Shaping a nanobody against a Campylobacter RelE/ParE family toxin

A phenylalanine sits on a helix of this Campylobacter RelE/ParE family toxin, offering an aromatic ring amid aliphatic side chains, lysines and acids. The binder is a nanobody, numbered sequentially along its chain rather than by an antibody scheme. All structures and outcomes here are computed, not measured.

Target: MNYEIIIDTKPNSFLKKLAKTTPKDFNKIDGFLKRLESIQEPLKLPNCTKLVAFSDNRYRWRLGNHRIIAIIAKNQIQIIHIAKRDEKTYG

Starting binder: QVQLQESGGGLVMTGGSLRLSCAVSGRTVSSLAMAWFRQAPGKEREFVSGMPSYIDLTYSADSVKDRFTISRDKTKNTVYLQMNSLKPEDTAVYYCAARNLNGLSGEWKPEGMEYWGQGTQVTVSS

Initially, the binder's CDR2 loop lays Tyr54 against target Ile5, Ile7, Leu33, Lys34 and Glu37, and Ile55 against Leu15, Lys16 and that phenylalanine, Phe26. Each trial edits the working design, the best so far, and is compared with it.

Is Ser31Ala + Tyr54Phe + Ile55Val predicted to improve binding or set it back? A large setback, with no reliable placement on the target. Phenylalanine lacks the hydroxyl for Tyr54's hydrogen bonds to target Lys34 and Glu37, valine shortens a hydrophobic contact, and CDR1's Ser31 only grazed the site. No edit can be singled out.

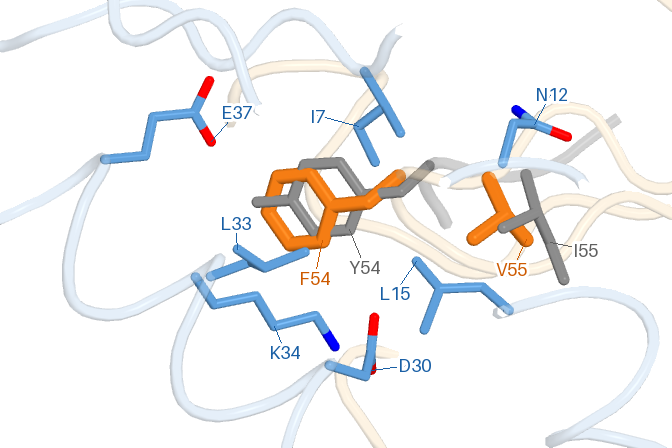
Tyr54Phe and Ile55Val near target Ile7, Leu15 and Glu37, with old side chains gray, new ones orange and target residues blue. These views use one predicted model apiece and draw its polar contacts as dashes; the discussion ignores those that don't recur across predictions.

What is the expected outcome of Arg27His? Probably unchanged binding. This CDR1 arginine only brushes target Lys34, and histidine makes no lasting contact. Elsewhere, gains at binder Ser31, Pro52 and Ile55 may offset Leu104's lost packing. Arg27 stays.

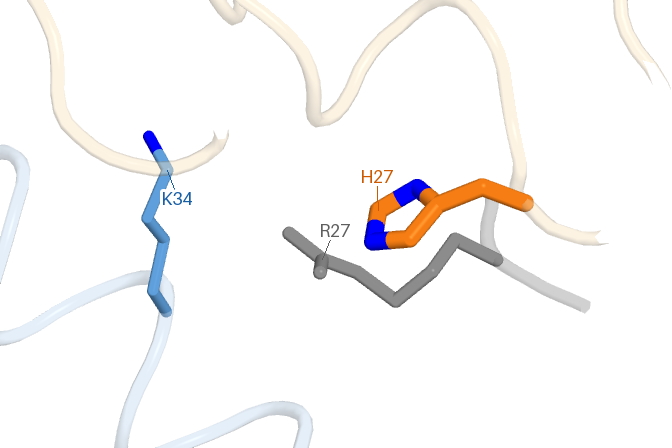
Arg27His beside target Lys34.

Does Ile55Met + Asn100Lys + Asn102Asp leave modelled binding better or worse? Far worse, with no trustworthy pose. In CDR3, Asn102 hydrogen-bonded to target Asp30, which could repel an aspartate, while Lys100 brings like charge near target Lys34. Methionine also reshapes the Phe26 contact.

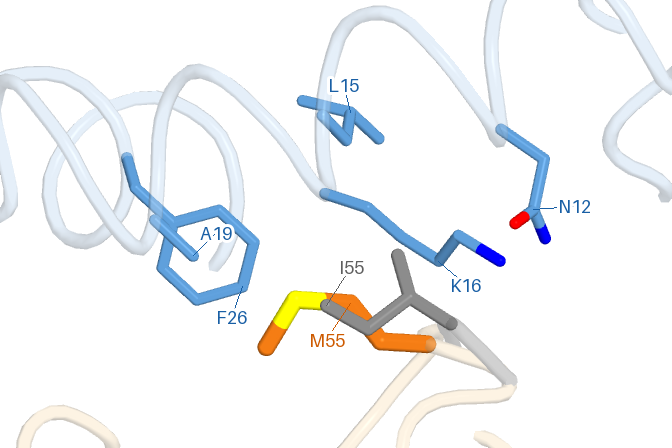
Ile55Met, overlaid on the earlier pose, near target Leu15 and Phe26.

Does Ser31Thr + Tyr54His + Asn100Pro gain or lose predicted affinity? It loses a great deal, and its placement is uncertain. Histidine offers target Ile7 and Leu33 less hydrophobic surface than tyrosine, though the edits at the interface's fringe may also matter.

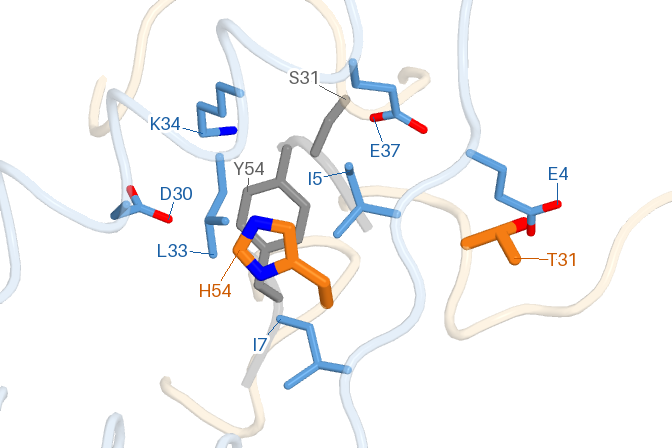
Tyr54His and Ser31Thr near target Ile7, Leu33 and Glu37.

Is Pro52Ile a computed improvement or a regression? A large regression, without a dependable pose. Pro52 has no steady target contact, so contacts do not explain this; it may shape CDR2 in this setting.

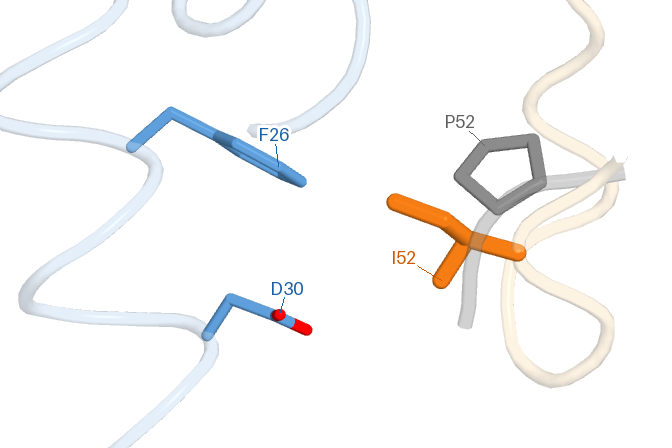
Pro52Ile near target Phe26 and Asp30.

What should we expect from Ser53Ala? Probably much diminished binding, as the model finds no convincing complex. Ser53 hydrogen-bonds to target Asp30 and Lys34, and this arrangement seems to need its hydroxyl.

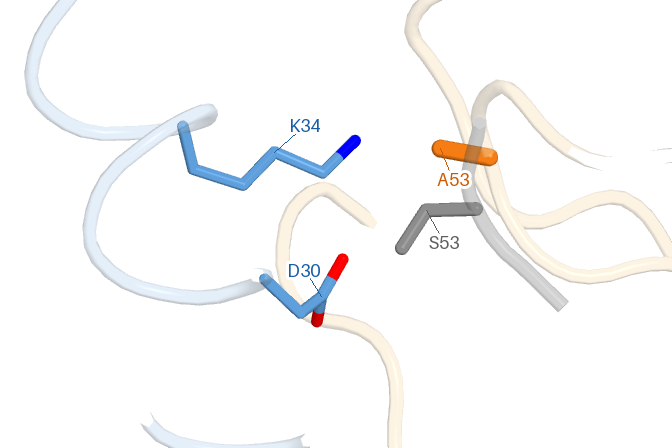
Ser53Ala near target Asp30 and Lys34.

Is binding predicted to be better or worse with Ser31Asp + Ile55Phe + Asn102Met? Far worse, again without reliable placement. Aspartate puts negative charge near target Glu37, phenylalanine may crowd Leu15 and Phe26, and methionine cannot replace the hydrogen bond to Asp30. Any could contribute.

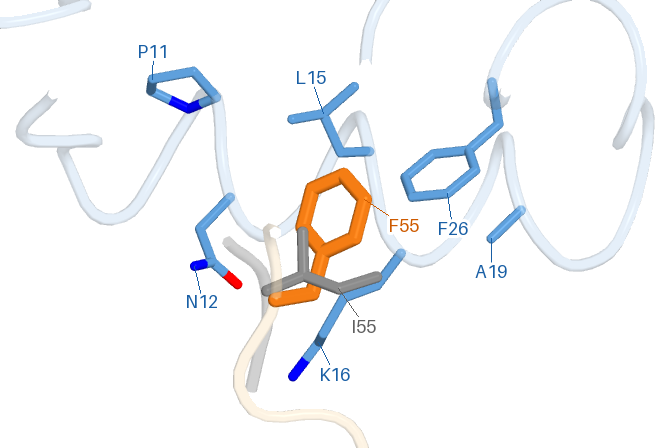
Ile55Phe, overlaid on the earlier pose, near target Leu15 and Phe26.

Does Pro52Ile + Tyr54Arg + Leu104Phe gain or lose modelled affinity? It gains, and becomes the working design. The pose shifts: Ile52 rests against target Phe26, and Arg54 forms salt bridges with Asp30 and Glu37 while still touching Ile7 and Leu33. Arginine's hydrocarbon stem and charged tip suit this mixed patch. Position 104 trades packing against target Ala19 and Phe26 for a backbone hydrogen bond with Asn27.

Binder Ser31 and Ile55 gain backbone hydrogen bonds with target Lys34 and Asn12, respectively, while Ser53 loses its bonds and Asn102 leaves Phe26. Pro52Ile fared badly alone, so its value apparently depends on its companions.

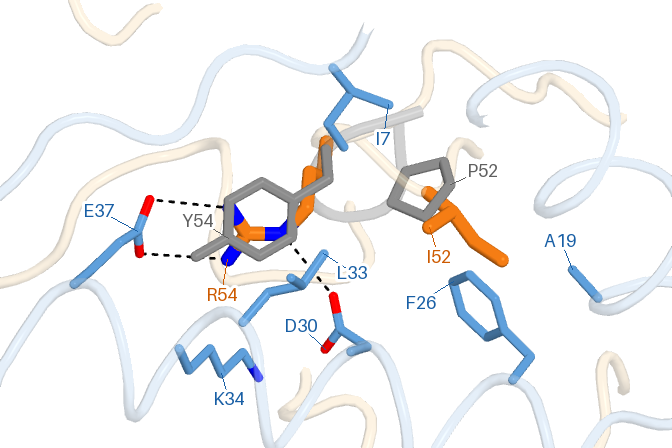
Tyr54Arg and Pro52Ile near target Phe26, Asp30 and Glu37.

Is Ile52Phe + Arg54Pro + Ile55Ala a predicted step forward or back? A long step back, with no credible pose. Proline cannot make the salt bridges, alanine strips away hydrophobic bulk, and phenylalanine may fit poorly against target Phe26.

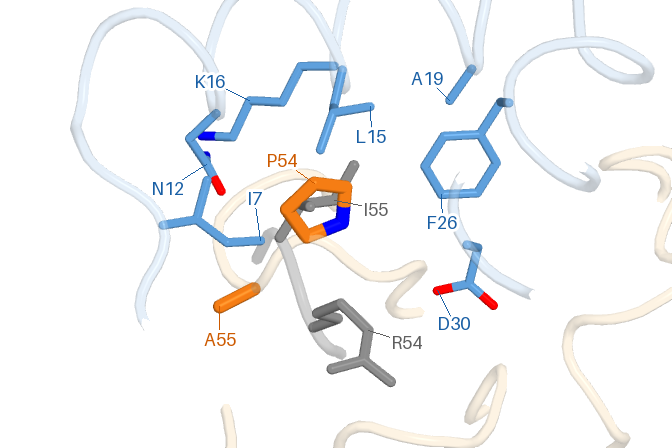
Arg54Pro and Ile55Ala, overlaid on the earlier pose, near target Leu15, Phe26 and Asp30.

What outcome is expected of Ser31Gly + Asp56Gly + Phe104Met? Probably much weaker binding, with placement unresolved. Ser31 and Phe104 made backbone hydrogen bonds with target Lys34 and Asn27. Such bonds can survive substitution, so loops loosened by glycine are one possible cause.

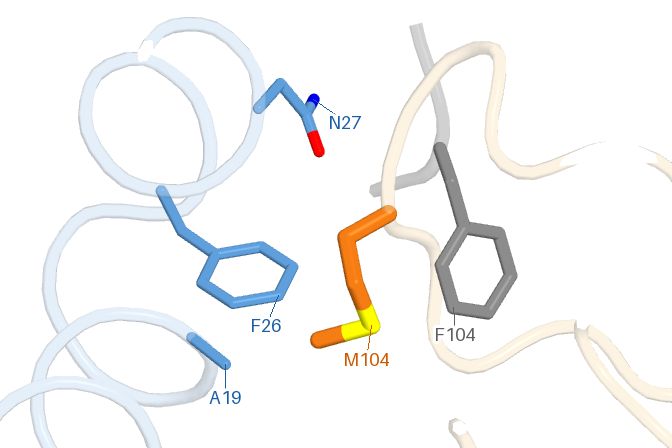
Phe104Met near target Ala19, Phe26 and Asn27.

Does Asp56Gly alone leave computed binding better or worse? Worse, though less drastically. Both residues merely graze target Lys16. Aspartate may supply electrostatic attraction or keep CDR2 stiffer.

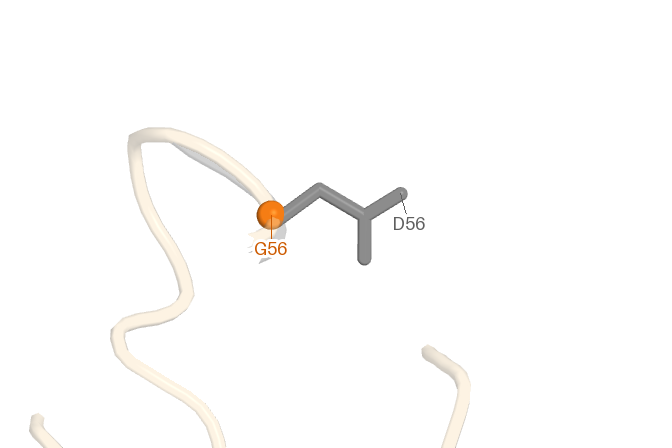
Asp56Gly, with no target residue close enough to draw.

Does Asn102Pro + Ser105Glu + Met113Leu gain or lose predicted affinity? It gains, and these CDR3 edits are carried forward. Pro102 nestles against target Asn27 and Gly31, where asparagine had no steady contact left. Glu105 skims target Pro23 and Asn27, and Leu113 makes no lasting contact. Binder Leu101 and Gly103 gain backbone hydrogen bonds with target Lys34 and Asn27 as Ser31 loses its own. Proline may brace the loop, but no trial isolates it.

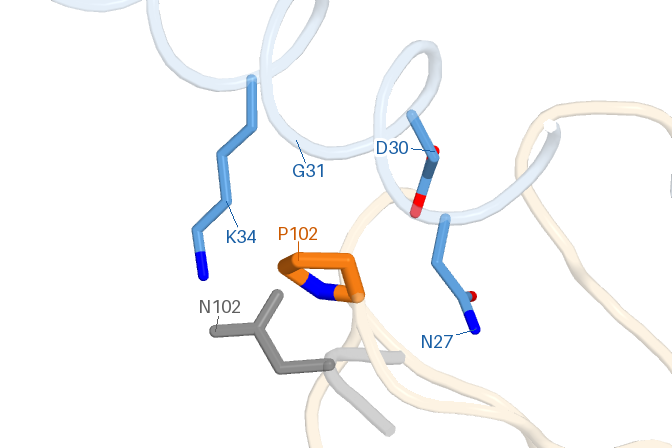
Asn102Pro near target Asn27, Asp30 and Gly31.

Is Ile52Val + Arg54His + Ile55Asn a modelled improvement or a regression? A severe regression, with no dependable pose. Histidine is too short and weakly charged to mimic arginine's salt bridges, and the other edits offer less hydrophobic surface to target Phe26.

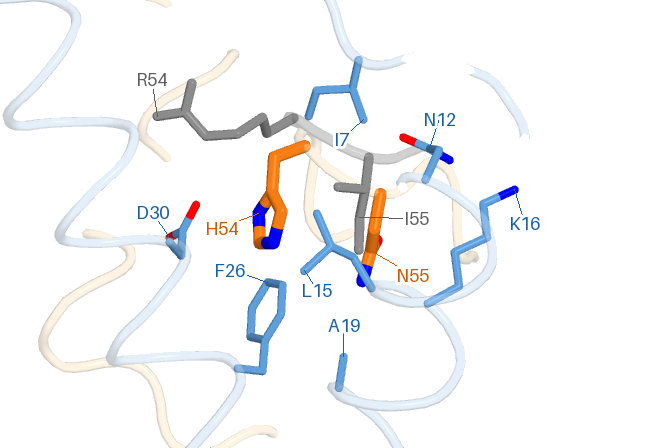
Arg54His and Ile55Asn, overlaid on the earlier pose, near target Leu15, Phe26 and Asp30.

What is expected of Asp56Gly on the present working design? Probably diminished binding. Asp56 now has a backbone hydrogen bond with target Lys16, which fades to a glancing contact with glycine. Added loop flexibility would fit both trials of this edit.

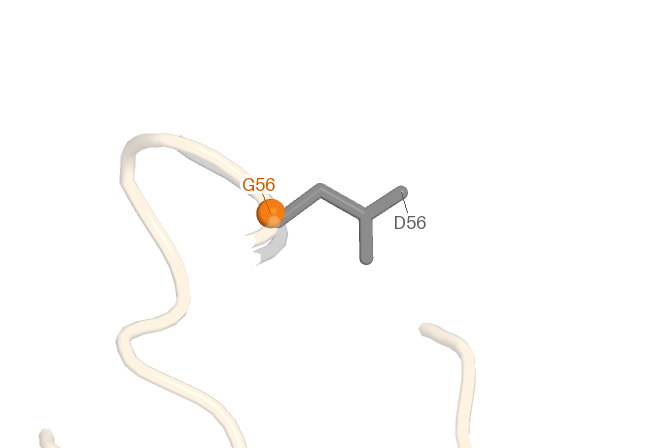
Asp56Gly, with no target residue within drawing range.

Does Tyr59Glu + Pro102His + Gly103Thr make predicted binding better or worse? Far worse, and the placement is unreliable. Larger residues replace the proline and glycine against target Asn27, perhaps distorting CDR3. Tyr59, in CDR2, only brushed target Lys20.

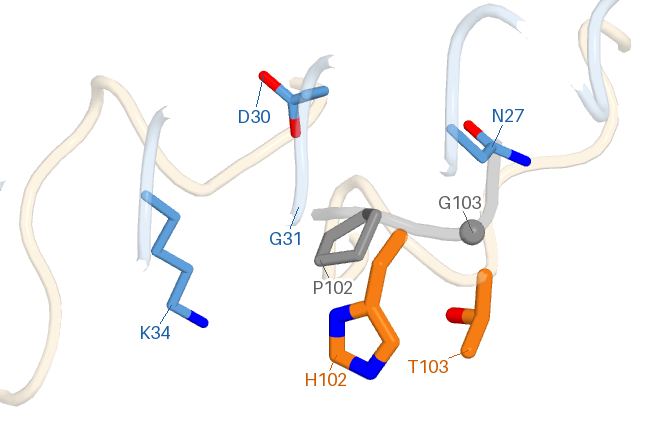
Pro102His and Gly103Thr near target Asn27 and Gly31.

Does Pro102Thr + Phe104Val + Glu105Arg gain or lose computed affinity? It loses heavily. Thr102 hydrogen-bonds to target Asp30, but proline's packing and position 104's bond with Asn27 disappear, and Val104 and Arg105 merely skim Pro23. Binder Asp56 and Leu101 also lose their backbone bonds. The new polar contact apparently cannot compensate.

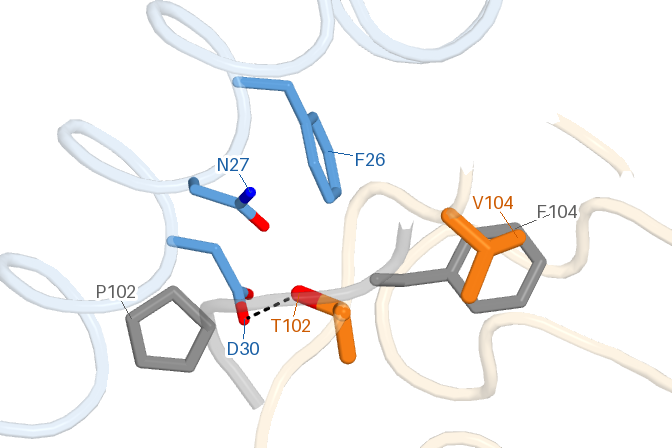
Pro102Thr and Phe104Val near target Phe26, Asn27 and Asp30, with the old binder overlaid on the new pose.

Is Gly112Asn a predicted improvement or a regression? An improvement, and it joins the working design. Neither residue touches the target steadily, so the effect is presumably indirect, through CDR3's shape. Binder Ser31 regains its backbone bond with target Lys34 as Leu101 loses its own; Leu101 settles against Asn27, while Pro102 leaves Asn27 and Gly31.

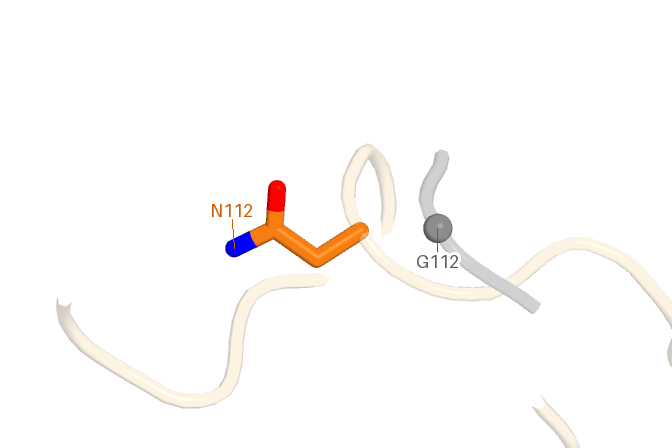
Gly112Asn, with no target residue near enough to show.

What is the expected outcome of Thr58Pro? Probably far weaker binding, with no convincing pose. Thr58 has no steady target contact, but proline removes a backbone NH and could distort CDR2. Thr58 stays.

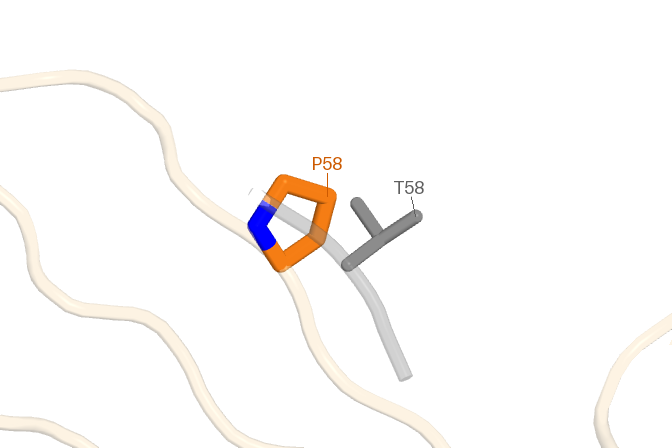
Thr58Pro, with no target residue close enough to draw.

The best design overall carries Pro52Ile + Tyr54Arg + Asn102Pro + Leu104Phe + Ser105Glu + Gly112Asn + Met113Leu. It is predicted to bind far better than the start, with a confidently modelled interface.

Final binder: QVQLQESGGGLVMTGGSLRLSCAVSGRTVSSLAMAWFRQAPGKEREFVSGMISRIDLTYSADSVKDRFTISRDKTKNTVYLQMNSLKPEDTAVYYCAARNLPGFEGEWKPENLEYWGQGTQVTVSS

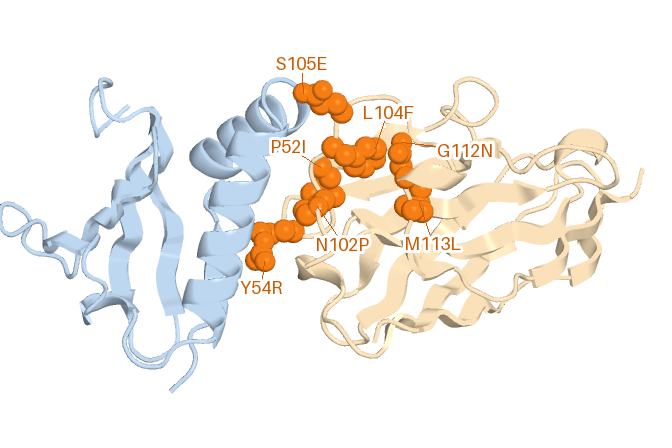
The final complex, with the target pale blue, the binder pale orange and side chains that differ from the start as orange spheres.

What does this target want from a binder? The predictions favor hydrophobic cover for target Phe26, supplied by binder Ile52, Ile55 and Pro102, with Ile55 also reaching Asn12, Leu15 and Lys16. At binder position 54 they favor a long, positive side chain that passes target Ile7 and Leu33 and pairs with Asp30 and Glu37. Around this core, binder Ser31 and Gly103 make backbone hydrogen bonds with target Lys34 and Asn27, binder Leu57 lies against target Lys16 and Lys20, and binder Leu101 and Glu105 meet target Asn27 and Pro23.

The predictions also favor asparagine over glycine at binder position 112, and disfavor glycine at 56 and proline at 58. Every variant replacing Ile55, Arg54 or Pro102 fared far worse, though always alongside other edits. Even Ile52 is favored only in combination, so these preferences belong to this pose.